The starting design was a nanobody (VHH) of 113 residues, modelled against the RNA-binding protein KhpA from Alicyclobacillus. Every structure and outcome here comes from computation, and no affinity was measured.

Target sequence: MEKLIRFLVEAIVDYPQDIQIDAHTIDGGSVTYRLYVHPDDVGKVIGRQGRIVKSLRQILAASAHRQGLRVQLEIEAKR

Starting nanobody: EVQLVESGGGVVQPGGSLRLSCVASRIDVDLNPMAWYRQTPGNQRDWLATIVYGSRTFYADSVKGRFTVSRDNAKNTVYLQMNSLRPEDTALYYCRDLWNKYWGQGTLVTVSS

Backbone model:
């Protein structure tokens, strides 16, 4: 899952070197991924009307479902 | 084309408060990710706060707890409420449309005894 998130986000952002992904595994096959991006890239990752982050979540949910996992994606601005 | 007009800057004593406004045209502030930056002479513009669709907000550590970004969609305006101001908050403050990458002209805030 982390490689997929990085692959998708690298295609979107201006500062791929600032991408940081933290995974937190929760019991019951749930994982929360915390995606940190450059502050100037937060707008690109979220998108107008939240459409970019919604699409990212849909792609990740489909991949996670095939693996029997539930995933959440949280966006953060890197300091 | 997009226009962003900041206002509300001025001179305030340490510990004081100011509310900055950014009136936008040709975009909708409720749909586009919008942000506040500031700049001191000789330095790059520093990111302060972002508000995105759904009203989720993000803050730089230096201003978290003191500054609040918000918007009024009916007035197409983004606000920055600045509390507990310090001399180091003296800067030119800019509004930015992060989707279209437009900047406003800036409004000056001076925090001085």
């Amino acid at each position: 899952m982390e490689k997929l998130i990085r692959f998708l986000v690298e295609a979107i952002v201006d500062y791929p070197q600032d991408i940081q992904i933290d995974a937190h595994t929760i019991d019951g096959g749930s994982v929360t991924y915390r995606l940190y991006v450059h502050p100037d890239d937060v707008g690109k990752v979220i998108g107008r009307q939240g459409r970019i982050v919604k699409s990212l979540r849909q792609i990740l949910a489909a991949s996670a479902h095939r693996q029997g996992l539930r995933v959440q994606l949280e966006i953060e601005a890197k300091r | 084309e997009v226009q962003l007009v900041e206002s509300g800057g001025g001179v305030v004593q340490p510990g004081g408060s100011l509310r900055l406004s950014c009136v936008a045209s040709r975009i909708d502030v409720d749909l586009n990710p919008m942000a506040w930056y500031r700049q001191t002479p000789g330095n790059q513009r520093d990111w302060l706060a972002t508000i995105v669709y759904g009203s989720r907000t993000f803050y730089a550590d230096s201003v978290k707890g003191r500054f609040t970004v918000s918007r009024d969609n009916a007035k197409n305006t983004v606000y920055l409420q600045m509390n507990s101001l310090r001399p180091e908050d003296t800067a030119l403050y800019y509004c930015r449309d992060l989707w279209n990458k437009y900047w406003g002209q800036g409004t000056l805030v001076t925090v001085s005894s």

Residues are numbered sequentially along each chain, not by an antibody scheme. The nanobody's CDR1 and CDR3 lay against the target's helical Gly43 and the loop from Gly47 to Gly50, while CDR2 reached from that loop to the strand carrying Ile75 to Ala77. On the binder, Tyr37 and Arg96 held the target's Asp40, Trp47 rested on its Pro39 and Ala77, and Asp61 paired with its Arg79. Each variant was made from the best design so far, the current lead, and compared with it.

## Variant 1: N32D

Asn32 in CDR1 hydrogen-bonded to the target's Arg48 and packed against it. With N32D, predicted binding was essentially unchanged, and the starting design remained the lead. Aspartate kept the packing and formed a salt bridge, whose benefit may have been offset by the cost of stripping water from a charge.

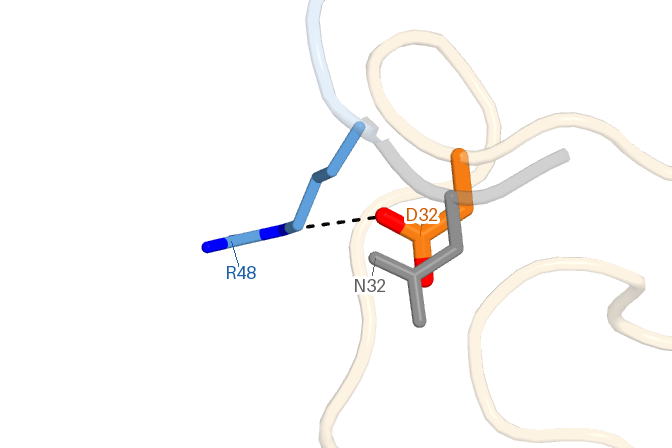
N32D beside the target's Arg48, with the old side chain gray, the new one orange and target residues blue. The close-ups each come from a single predicted structure, whose polar contacts are dashed; the text counts only contacts that most of the models share.

## Variant 2: D28N and V29I

Neither Asp28 nor Val29 in CDR1 touched the target steadily. Together, D28N and V29I were predicted to make binding far weaker, and both were dropped. The variant had no reliable placement on the target. Contacts do not explain this, though the loop's shape may have changed.

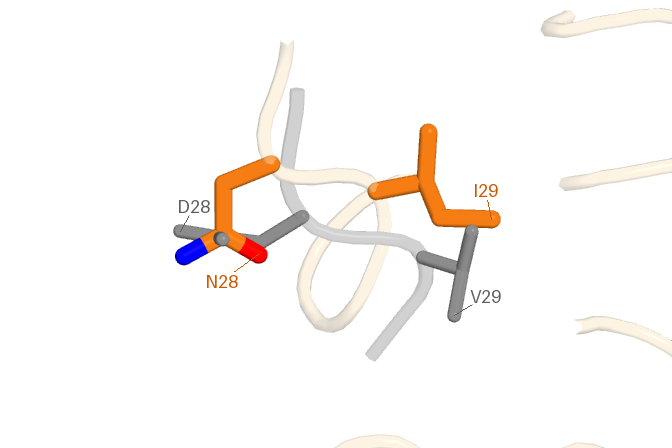
D28N and V29I, with no target residue near enough to draw.

## Variant 3: F58D and K101L

Phe58 in CDR2 packed against the target's Val42 and Ala77. Lys101 in CDR3 formed a salt bridge with its Asp14 but sat near its like-charged Lys44. The variant combining F58D and K101L was predicted to bind more weakly and was set aside. Its position was uncertain. Placing a charge on a nonpolar patch is a plausible cause, although the mutations were not separated.

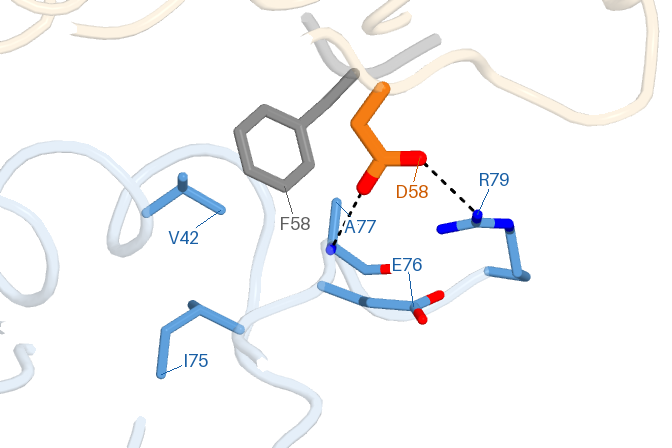
F58D near the target's Val42, Ile75, Glu76, Ala77 and Arg79.

## Variant 4: L31H and P33K

In CDR1, Leu31 lay against the target's Arg48 and Gln49, with a backbone hydrogen bond to the latter, and Pro33 rested on its Gly43. L31H with P33K gave far weaker predicted binding, so the lead stood. No convincing complex emerged. A long, charged lysine may fit poorly where proline approached the helix closely, but histidine could also have contributed.

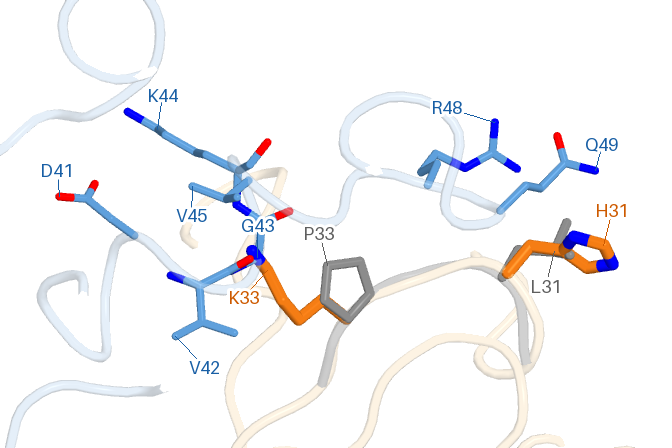
L31H and P33K laid onto the earlier pose, near the target's Gly43, Lys44, Arg48 and Gln49.

## Variant 5: L31T and K101N

L31T replaced the leucine touching the target's Arg48 and Gln49, while K101N replaced the lysine near its Asp14 and Lys44. This variant was predicted to bind more tightly and became the current lead. Thr31 kept the backbone bond and packing with Gln49, while Asn101 made no lasting contact. Relief of repulsion from Lys44 may have outweighed the lost salt bridge, but neither mutation can be credited alone.

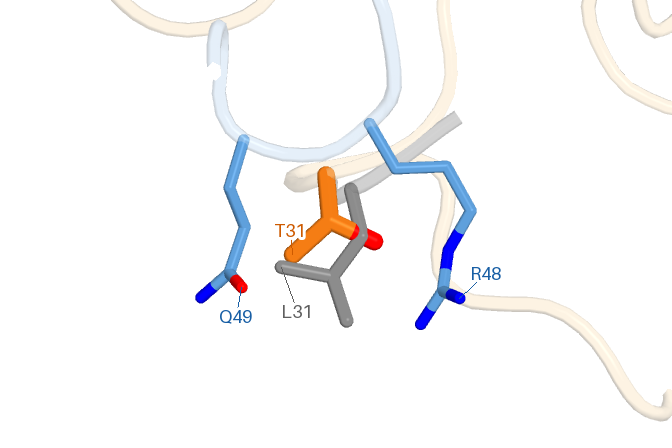
L31T beside the target's Arg48 and Gln49.

## Variant 6: T31S and L98Y

T31S trimmed the threonine against the target's Gln49, and L98Y enlarged the CDR3 leucine lying on its Gly43. Predicted binding was much weaker, and neither was kept. Ser31 preserved threonine's contacts. Tyr98 spread over the target's Pro39, Asp40 and Gly43 and hydrogen-bonded to the Pro39 backbone, while the binder's Pro33 reached Gly47. Despite these additions, the ring may have crowded the helix or disturbed the pairing around Asp40.

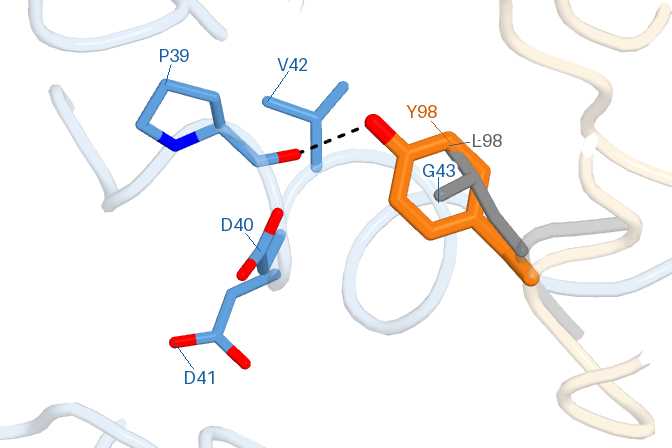
L98Y near the target's Pro39, Asp40 and Gly43.

## Variant 7: P33F and Y53R

Pro33 sat on the target's Gly43, and Tyr53 in CDR2 packed against its Gln49 and Gly50. The variant carrying P33F and Y53R was predicted to bind far more weakly and was discarded. It could not be placed with confidence. Phenylalanine may have been too bulky, and arginine may have been a poor substitute for a ring beside a basic loop.

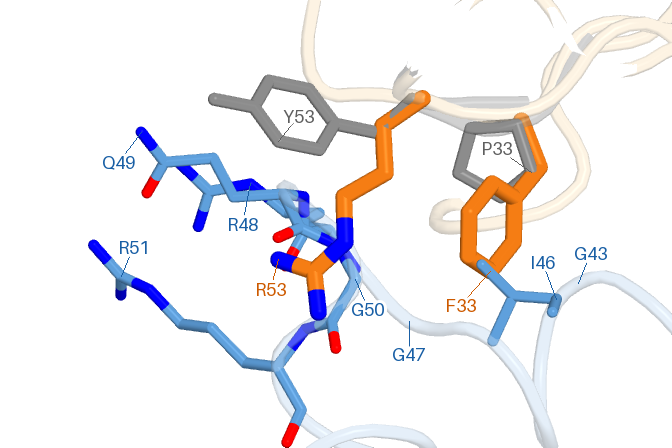
P33F and Y53R laid onto the earlier pose, near the target's Gly43 and the stretch from Ile46 to Arg51.

## Variant 8: W99D

In the current lead, Trp99 of CDR3 covered the target's Gly47, Arg48 and Ile52. W99D alone made predicted binding far weaker and was not retained. The model found no dependable binding position. Although aspartate complements arginine's charge, it probably could not replace the broad packing surface of the indole ring.

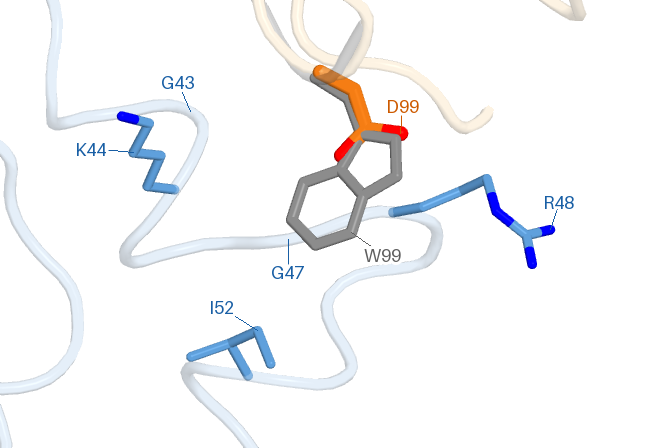
W99D near the target's Gly43, Lys44, Gly47, Arg48 and Ile52.

## Variant 9: Y53E and R56I

Tyr53 lay on the target's Gln49 and Gly50. Arg56, also in CDR2, hydrogen-bonded to the target's Ile75 backbone and formed a salt bridge with its Glu76, though close to its like-charged Arg57. Y53E plus R56I was predicted to bind much more weakly, leaving the lead in place. The arrangement of the complex became uncertain, perhaps because both ring packing and polar anchoring were removed.

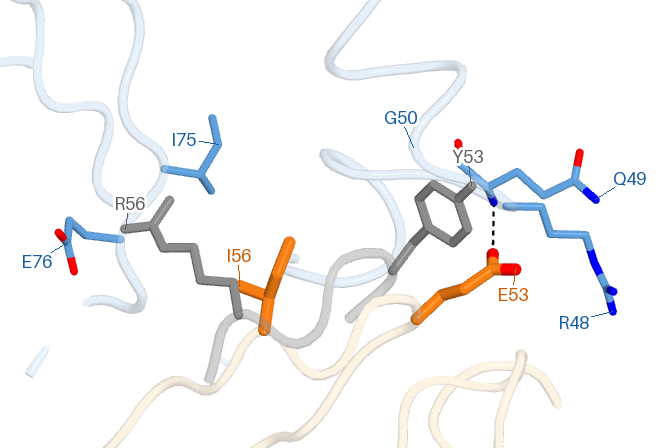
Y53E and R56I near the target's Arg48, Gln49, Gly50, Ile75 and Glu76.

## Variant 10: Y53L and R56K

Y53L put a branched hydrophobic group in place of the ring on the target's Gln49 and Gly50, and R56K kept a positive charge where arginine met its Ile75 and Glu76. The prediction was for far weaker binding, and the pair was dropped. No trustworthy pose was found. Retaining hydrophobicity and charge was apparently insufficient, suggesting that shape mattered at one or both sites.

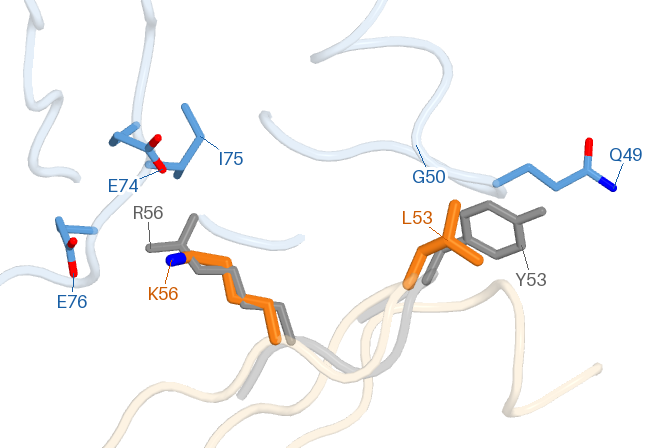
Y53L and R56K near the target's Gln49, Gly50, Glu74, Ile75 and Glu76.

## Variant 11: G54N

Gly54 in CDR2 had no consistent contact with the target. G54N was predicted to bind more tightly and joined L31T and K101N in the current lead. Asn54 also stayed clear of the target, but the binder's Tyr53 gained packing against Ile46 and Lys54, and its Phe58 reached Ile46. Replacing a flexible glycine may have settled the loop so that these rings fitted better.

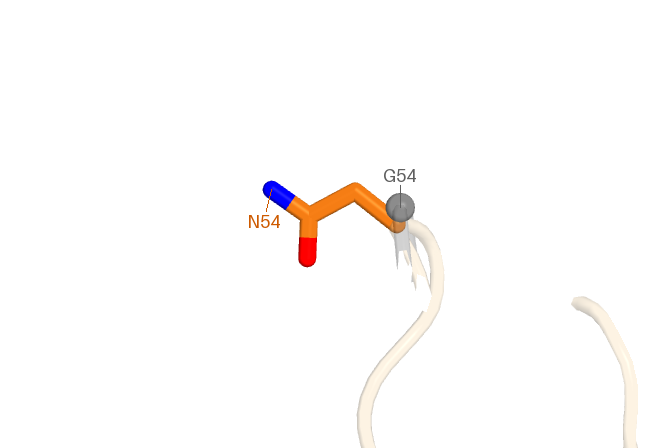
G54N, with no target residue close enough to show.

## Variant 12: R56L and L98Y

R56L removed the arginine bonded to the target's Ile75 and Glu76, while L98Y replaced the leucine on its Gly43. Binding was predicted to be far weaker, so neither was carried forward. Leu56 lost steady contact, and Tyr98 again bonded to the target's Pro39 backbone. The binder's Phe58 shifted from Ile46 to Ile75, Pro33 gained Gly47, and Trp99 lost Ile52. Lost anchoring and added bulk may both have altered the fit.

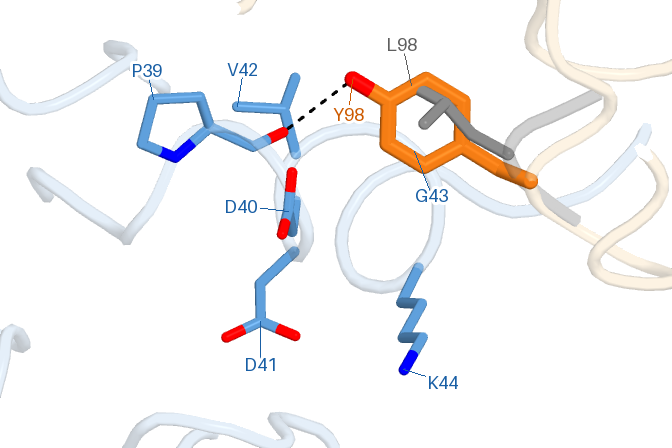
L98Y beside the target's helix from Pro39 to Lys44.

## Variant 13: P33A

P33A shrank the proline resting on the target's Gly43. The variant was predicted to bind far more weakly and was rejected. Alanine only grazed Gly43, and the binder lost packing between Asn32 and Arg48, Leu98 and Gly43, and Trp99 and Ile52. Since larger replacements had also accompanied losses, proline's compact shape and rigidity probably helped seat both CDR1 and CDR3.

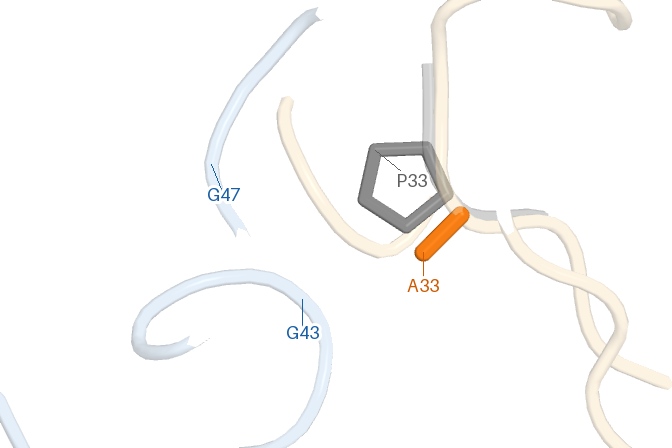
P33A near the target's Gly43 and Gly47.

## Variant 14: N32Y

N32Y replaced the asparagine that packed against and hydrogen-bonded to the target's Arg48. Much weaker binding was predicted, and Asn32 stayed. Tyrosine kept the packing without the hydrogen bond, while the binder's Pro33 reached Ile46 and Phe58 moved from Ile46 to Ile75. Given that aspartate was tolerated, this position seemed to need a small polar partner for arginine.

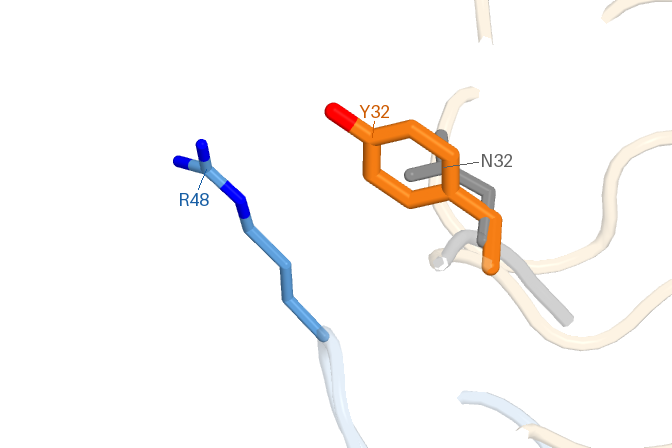
N32Y beside the target's Arg48.

## Variant 15: Y53I

Tyr53 now contacted the target's Ile46, Gln49, Gly50 and Lys54. With Y53I alone, the nanobody was predicted to bind far more weakly, and the lead was unchanged. The variant lacked a credible pose. A flat aromatic ring probably covered this glycine-containing surface better than a branched side chain could, consistent with the earlier substitutions here.

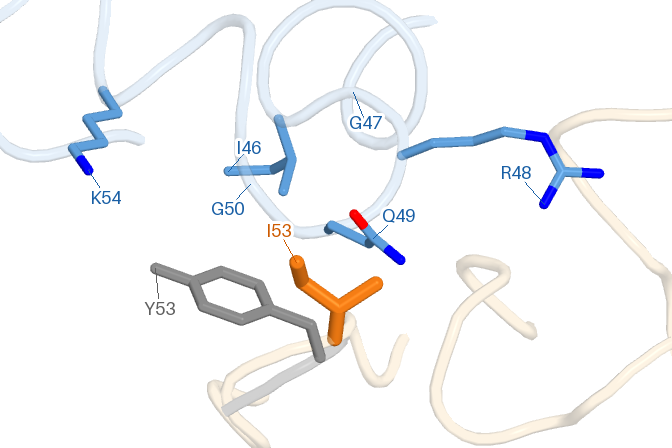
Y53I near the target's Ile46, Gln49, Gly50 and Lys54.

## Variant 16: Y53L and R56L

Y53L and R56L put leucines in place of the ring spanning the target's Ile46, Gln49, Gly50 and Lys54 and the arginine holding its Ile75 and Glu76. Predicted binding again became far weaker, and both were discarded. No reliable complex was obtained. Leucine likely reproduced neither the ring's coverage nor arginine's polar bonds.

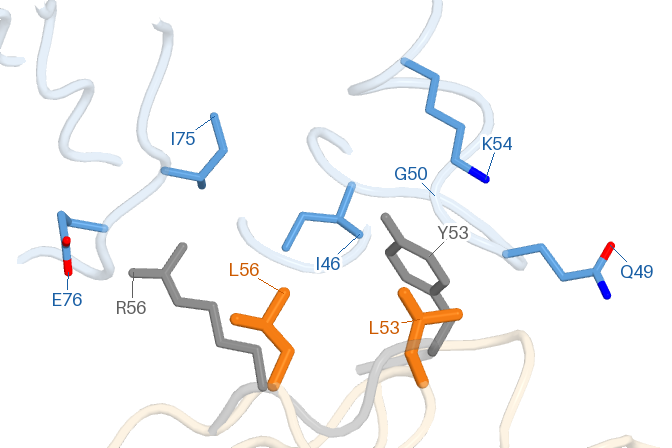
Y53L and R56L laid onto the earlier pose, near the target's Ile46, Gln49, Gly50, Lys54, Ile75 and Glu76.

## The resulting design

The best design was variant 11, carrying L31T, G54N and K101N. It was predicted to bind far more tightly than the starting nanobody, with moderate confidence in its modelled interface.

Final nanobody: EVQLVESGGGVVQPGGSLRLSCVASRIDVDTNPMAWYRQTPGNQRDWLATIVYNSRTFYADSVKGRFTVSRDNAKNTVYLQMNSLRPEDTALYYCRDLWNNYWGQGTLVTVSS

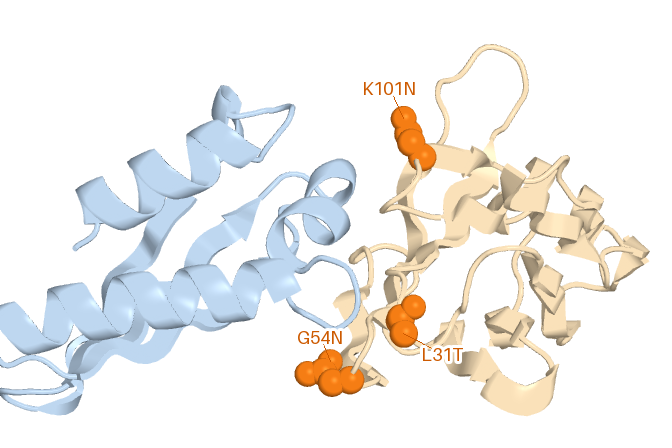
The final complex, with the target pale blue, the binder pale orange and the side chains of L31T, G54N and K101N as orange spheres.

## What KhpA wants from a binder

The predictions favored close packing over the target's helix and glycine-rich loop. On the binder, this meant a compact proline at 33, aromatic rings at 53 and 99, and asparagine or aspartate at 32 facing the target's Arg48. Asparagine at 54 appeared to help indirectly, while threonine at 31 and neutral asparagine at 101 were favored as a pair.

The binder's Arg56, Phe58 and Leu98 also looked worth keeping, for polar bonds to the target's strand, nonpolar packing and a close fit on Gly43, respectively, though none was changed alone. Its Tyr37, Trp47, Val52, Asp61 and Arg96 supported the interface but went untested.

The predictions argued against resizing Pro33, adding bulk at 32 and probably 98, or trading the central rings for charged or aliphatic side chains. Extra contacts were not enough when the surrounding fit shifted.